The binder covered a patch of a DUF1801 domain-containing protein from Bacteroidota where strands, loops and a helix together presented several aromatic rings, alongside methionines and charged side chains.

Target sequence: MPVTTETKEKIMASVKKILKQYAPPLVQKKTEGAMGYELMGNVEAAYGYKKELVPGMYFASTVIRKDSVAFYFFPTYMNAKEFLAVAPNTYKCLKGKTCFHFKKPEDVNEKELNAMMKKGIEYYKKQGWIK

Starting minibinder, 81 residues: QSAAELLFAGGPDDDPDAAYMLYFAEKAYKRAKSLKEARERVANVVYELSGNKKVAKLIASFKSNAEVERFLKELRARFTQ

In silico complex, binder last:
């Protein structure tokens, strides 16, 4: 069954409402483009073996796609076990390493998303990517 | 065949997480002060996140900023389509 534009907009609004509660301390991209709503850390950071500087460590984004609302959540990239433990129902929507595909409003588990956001911010603080 | 097409030649499910690759590649491109720096930094990001040495070498050989920008546009299209 195709996901309607109306359903995707409802899901997007629900996810953004939750994510916006964490900016600050997360920094949101000023304009929403094809990458949708995007969050990063608030400290200039170095990425990878070559130590490439970024103005903030990528944290998350949410974007409307053809058949889902995608929630990209970078903290799980290196910590999947810890996040699965606090968000087991949300992790049923995971595809790949960091991308959750929401297709129904009930896929947005508010309790679990808040837990993910809080734990992700704690991790980023430990890494020095959020002050 | 473009660098983006080669990167995902194994199919659309091989790396559905193009968003973080795009984020880091765009920041590396924005910080670069020459074409040489731009293509080398973007190639490095793609290599570190994908392991694809062949595609990284192709990106590093781009002859214009337009080619780098086309690659970034194609990455963006992968996860918004």
């Amino acid at each position: 069954m195709p996901v309607t534009t109306e359903t995707k907009e409802k899901i997007m609004a629900s996810v953004k409402k939750i994510l916006k509660q964490y900016a600050p301390p997360l920094v949101q991209k000023k304009t929403e483009g094809a990458m949708g709503y995007e969050l990063m850390g608030n400290v200039e950071a170095a990425y990878g073996y070559k130590k490439e500087l970024v103005p903030g460590m990528y944290f998350a984004s949410t974007v409307i796609r053809k058949d889902s609302v995608a929630f990209y959540f970078f903290p799980t990239y290196m910590n999947a076990k810890e996040f699965l433990a606090v968000a087991p129902n949300t992790y049923k929507c995971l595809k790949g390493k960091t991308c959750f595909h929401f297709k129904k409003p009930e896929d947005v588990n508010e309790k679990e998303l808040n837990a993910m956001m809080k734990k992700g911010i704690e991790y980023y603080k430990k890494q020095g990517w959020i002050k | 065949q473009s660098a983006a097409e080669l990167l995902f030649a194994g199919g659309p499910d091989d790396d559905p997480d193009a968003a973080y690759m795009l984020y880091f590649a765009e920041k590396a491109y924005k910080r670069a002060k020459s074409l040489k720096e731009a293509r080398e930094r973007v190639a490095n990001v793609v290599y570190e996140l994908s392991g694809n040495k062949k595609v990284a070498k192709l990106i590093a050989s781009f002859k214009s900023n337009a080619e780098v920008e086309r690659f970034l546009k194609e990455l963006r299209a992968r996860f918004t389509q």

None of these binders was made or assayed, so every structure and binding effect is a prediction.

At the start, binder helix 2 lay against the target's Y47, Y58, Y72, F74 and Y77. Helix 3 followed the target from Y47 to E52, and helix 5 reached its A34, M35, V63 and R65. Each variant was compared with the working design, meaning the best one up to that point.

## Variant 1: R31→V

Predicted binding by the R31→V variant trailed far behind that of the working design. The arginine, on helix 2, had formed a salt bridge with target E44 and leaned on target L53. Valine is short, uncharged and a poor helix former, any of which may have mattered. The variant could not be placed reliably on the target, leaving its contacts unknown.

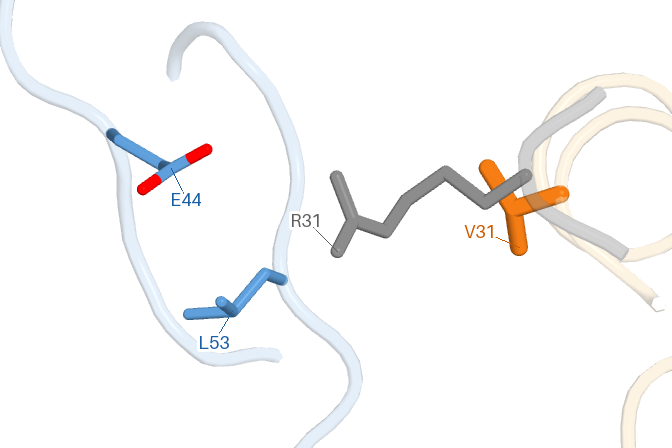
R31→V near target E44 and L53, with the old side chain gray, the new one orange and target residues blue. These views use one predicted model apiece and draw its polar contacts as dashes; some don't hold up in repeat predictions, and the text doesn't count them.

## Variant 2: N44→R

With N44→R, the binder was predicted to hold the target far more loosely. The helix 3 asparagine had rested against target K50. No dependable complex emerged, but setting a positive charge beside that lysine plausibly caused repulsion.

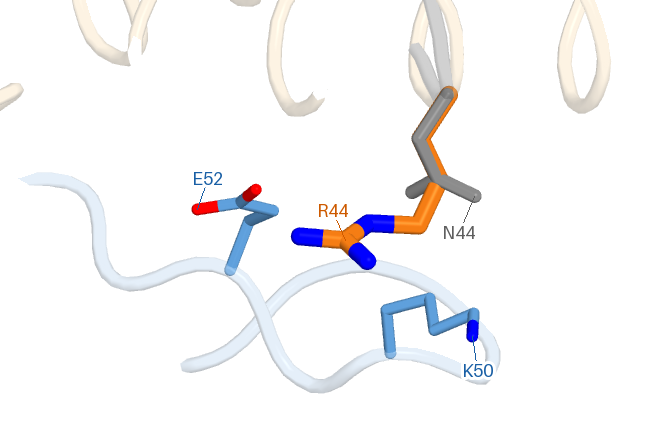
N44→R laid onto the earlier design's pose, with target K50 and E52.

## Variant 3: T80→L

Bearing T80→L, the binder was expected to bind less strongly. The threonine, at the end of helix 5, had touched A34 in a target loop. A larger, nonpolar side chain may have fitted poorly there, though the variant's placement was too uncertain to tell.

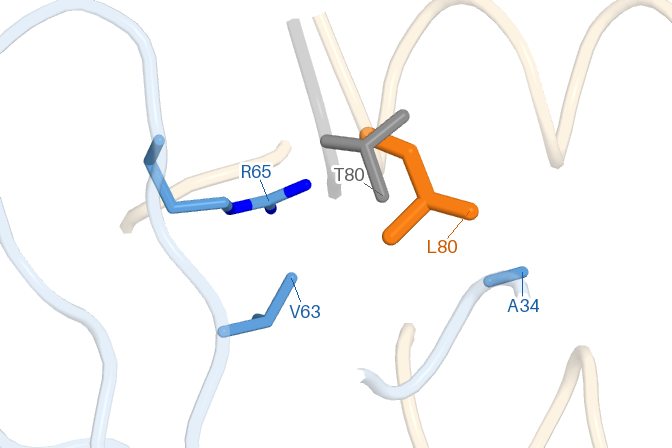
T80→L with target A34, V63 and R65.

## Variant 4: E48→L

The modelled interaction of the E48→L variant lost much strength against the working design. From helix 3, the glutamate had lain against target G48 and hydrogen-bonded to the backbone of target Y49. Leucine's side chain cannot make that bond, a likely cost, although its own contacts could not be established.

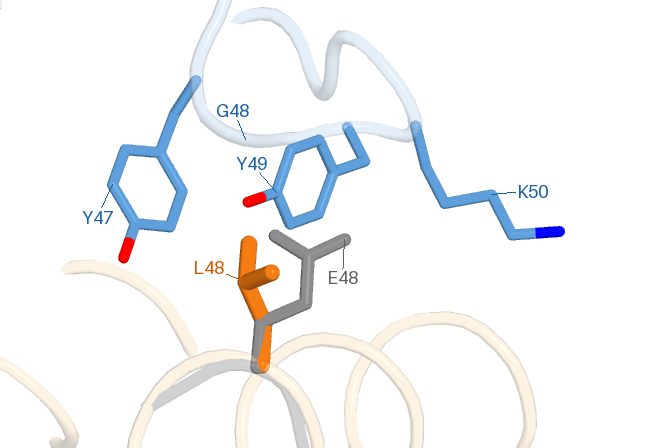
E48→L superimposed on the earlier design's pose, with target Y47, G48, Y49 and K50.

## Variant 5: R41→K

With R41→K in place, computed binding was far weaker. The helix 3 arginine had nestled against target E52 in a salt bridge, whereas the variant had no trustworthy docked arrangement. Lysine kept the charge, which suggests that arginine's reach or its broad hydrogen-bonding tip mattered too.

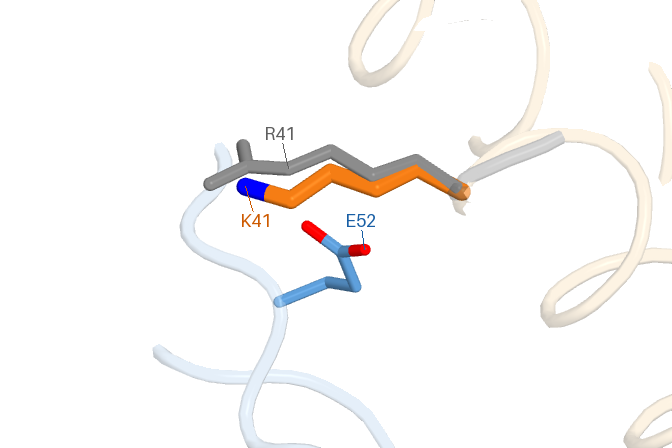
R41→K laid onto the earlier design's pose, with target E52.

## Variant 6: R31→E

As a result of R31→E, much predicted affinity was lost. An acid replaced the salt-bridge partner of target E44, and the binder's position became uncertain. Repulsion may have contributed, but neutral valine also fared badly, so the simpler inference is that both missed arginine's contacts with target E44 and L53.

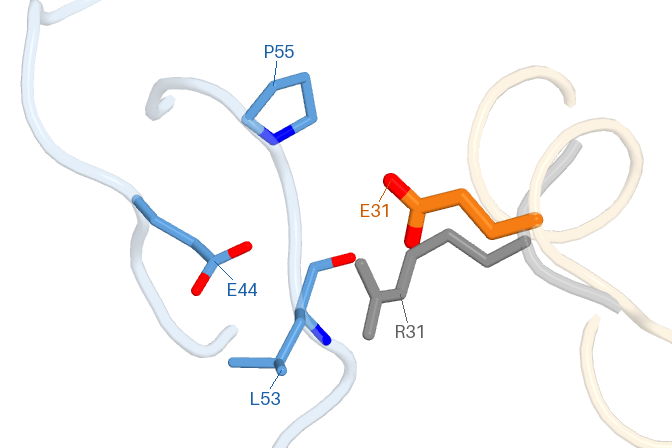
R31→E overlaid on the earlier design's pose, with target E44, L53 and P55.

## Variant 7: F24→I

Modelled binding by the F24→I variant fell far short of the working design's. The helix 2 phenylalanine had sat among target Y47, V54, M57, Y58 and F74. Isoleucine is also hydrophobic but probably could not fill the space of a flat ring; no reliable structure was available to confirm this.

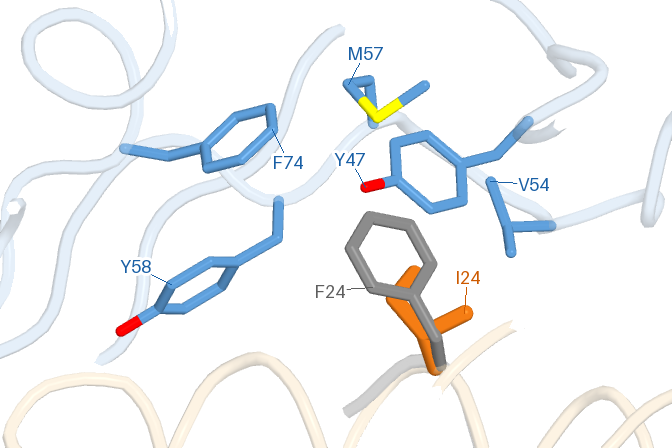
F24→I with target Y47, V54, M57, Y58 and F74.

## Variant 8: R78→L

After R78→L, the binder was predicted to grip the target much more loosely. This helix 5 arginine had hydrogen-bonded to target R65 through its own backbone, as leucine could in principle do. The variant's binding geometry was unresolved, and the contacts did not explain the loss.

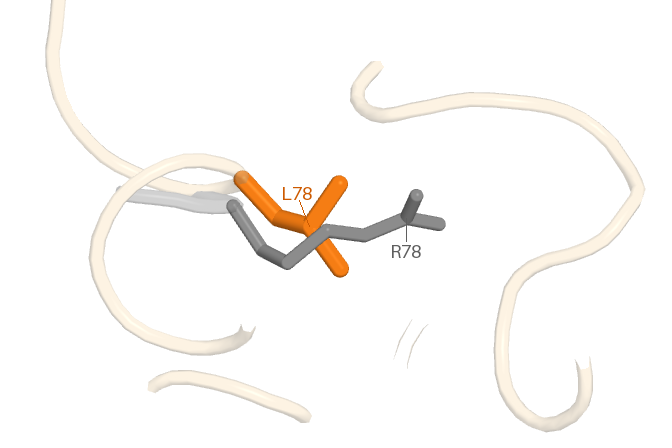
R78→L, with no target residue close enough to be drawn.

## Variant 9: N44→Q

Carrying N44→Q, the binder was expected to bind far less strongly. Glutamine lengthened the amide side chain that had met target K50, and no convincing placement resulted. Since arginine also did poorly, length may have mattered here more than charge. The starting sequence remained the working design.

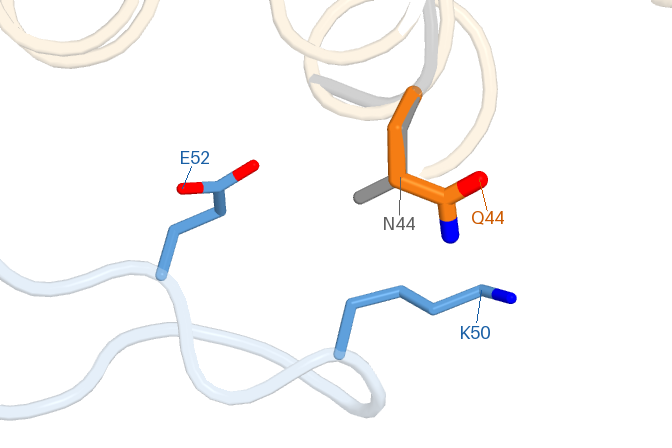
N44→Q laid onto the earlier design's pose, with target K50 and E52.

## Variant 10: Y20→P

The computed interaction of the Y20→P variant gained greatly in strength. Tyrosine had contacted target Y58, F74, Y77 and T98; proline kept the first two and added Y72. Binder L49 now reached target Y77, while binder R31 lost its salt bridge to target E44, apparently dispensable in this setting.

Proline is often tolerated in a helix's first turn, where this one sat. Its compact, rigid ring may have let helix 2 settle better against the aromatic patch. The mutation was carried forward.

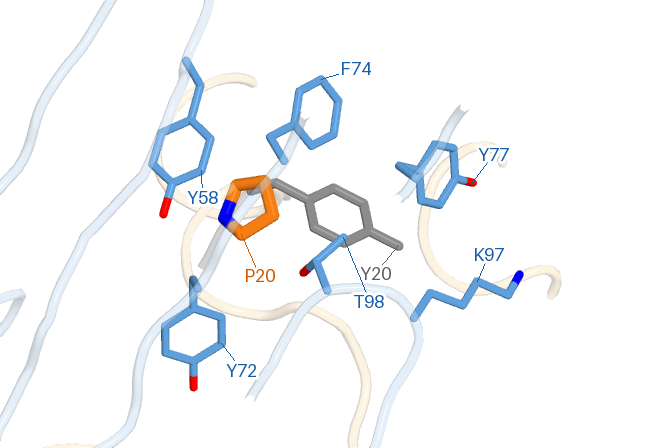
Y20→P with target Y58, Y72, F74, Y77, K97 and T98.

## Variant 11: K27→Y

With K27→Y in place, predicted binding was stronger than for the working design. Both side chains reached from helix 2 to target V54 and P55, but an aromatic face probably suited that nonpolar pair better. Binder Y23, A28 and R76 also picked up contacts with target K29, E52 and M35, respectively. The mutation was kept.

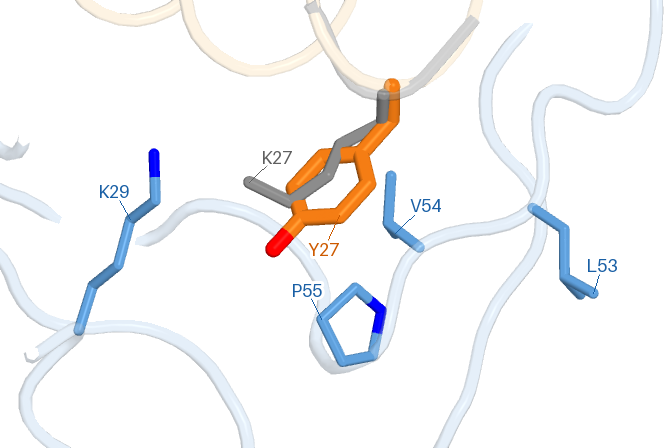
K27→Y with target K29, L53, V54 and P55.

## Variant 12: A18→I

As a result of A18→I, modelled affinity was neither appreciably gained nor lost. Alanine, at the start of helix 2, had only grazed target Y72, whereas isoleucine rested against it. Fuller contact brought no evident benefit, and alanine stayed.

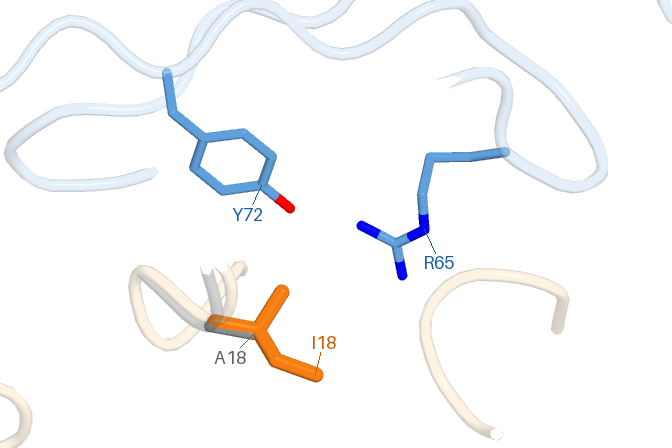
A18→I with target R65 and Y72.

## Variant 13: R76→E

Predicted binding by the R76→E variant resembled that of the working design. The helix 5 arginine had touched target G33 and M35 and hydrogen-bonded to the G33 backbone; glutamate met target A34 instead. Binder Y23 gained contact with target E38, and binder Q81 a backbone hydrogen bond with target K66, while binder T80 left target M35. These shifts may have cancelled out, and arginine was retained.

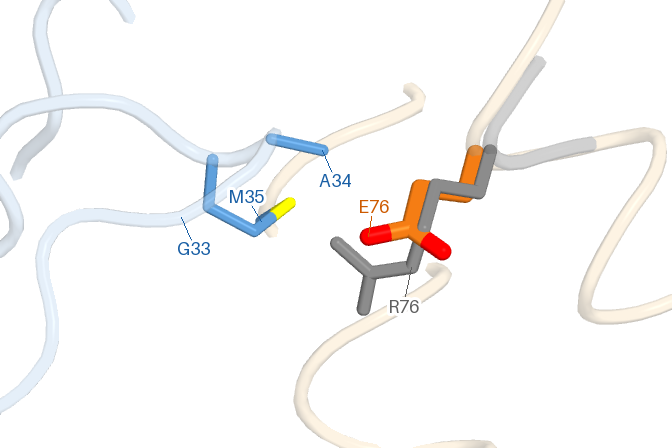
R76→E with target G33, A34 and M35.

## Variant 14: P20→N

With P20→N, the binder was computed to hold the target more loosely. Asparagine kept proline's contacts with target Y58 and F74 but not Y72. Binder D15 lost its contact with target C99 and its hydrogen bond to H101, and binder E48 no longer lay against target Y49, although binder R78 regained a backbone bond to target R65. A flexible, polar residue probably suited the aromatic patch less well, and proline stayed.

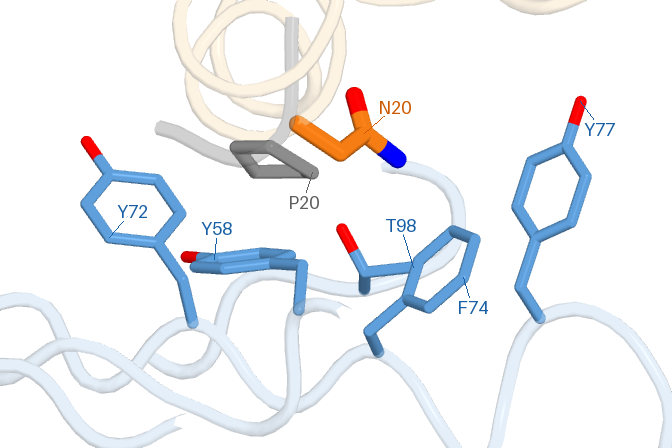
P20→N with target Y58, Y72, F74, Y77 and T98.

## Variant 15: F79→L

Bearing F79→L, the binder was predicted to bind more strongly. On helix 5, leucine preserved phenylalanine's contacts with target M35 and Y72 and its backbone hydrogen bond to R65, but gave up V63. Binder R78 gained a backbone bond to target R65, while binder T80 lost touch with target M35. The smaller side chain may have let the helix end seat more comfortably. The mutation joined the working design.

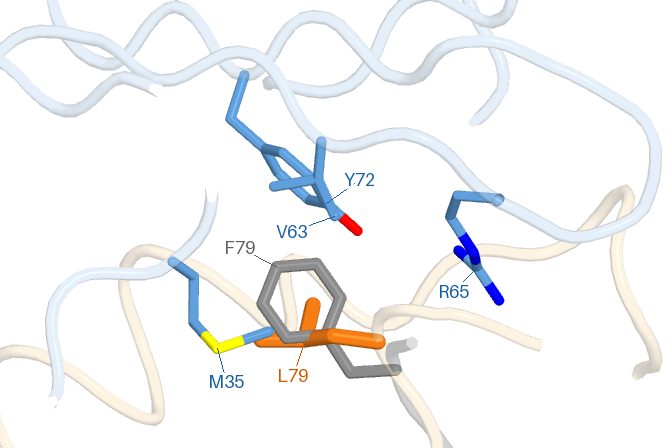
F79→L with target M35, V63, R65 and Y72.

## Variant 16: Y23→L

The modelled interaction of the Y23→L variant lost a great deal of strength. The helix 2 tyrosine had spanned target K29, M40, V54 and Y58 and hydrogen-bonded to the G56 backbone; leucine reached only Y58. Binder D15, A28 and N44 also lost their links to target K95, E52 and K50, respectively. New contacts, including a salt bridge from binder D13 to target K103, apparently could not make up for the missing ring and hydroxyl. Tyrosine stayed.

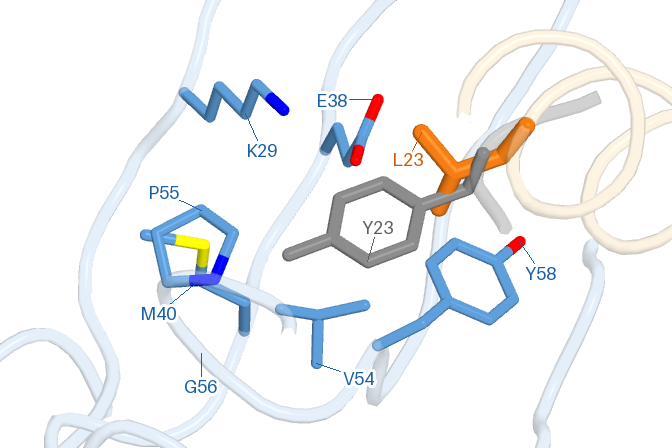
Y23→L with target K29, E38, M40, V54, P55, G56 and Y58.

## What the predictions favored

The best design combined Y20→P, K27→Y and F79→L. Its complex was modelled with confidence, and its predicted binding was far stronger than the start's.

Final sequence: QSAAELLFAGGPDDDPDAAPMLYFAEYAYKRAKSLKEARERVANVVYELSGNKKVAKLIASFKSNAEVERFLKELRARLTQ

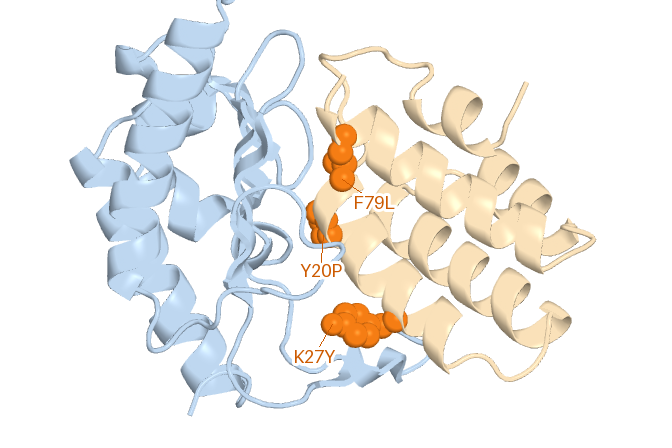
The whole final complex, with the target pale blue, the binder pale orange and side chains that differ from the start as orange spheres.

On binder helix 2, the predictions favored a compact proline at 20 against target Y58, Y72 and F74, followed by aromatic residues: Y23 to reach the target's G56 backbone, F24 to fill the hydrophobic cluster, and Y27 to cover target V54 and P55. On helix 5, leucine was preferred to phenylalanine at 79, beside backbone hydrogen bonds to target R65.

Around that core, they favored keeping the binder's polar residues, though these were varied only in the starting design: R31 by target L53, R41 paired with target E52, a short N44 by target K50, and E48 bonded to the target's Y49 backbone. Binder positions 18 and 76 each tolerated the one change tried. The predictions argued against replacing the rings at 23 and 24 with aliphatic side chains, lengthening residue 44, putting leucine at 48, 78 or 80, and giving up arginine at 31 or 41, in the latter case even for lysine.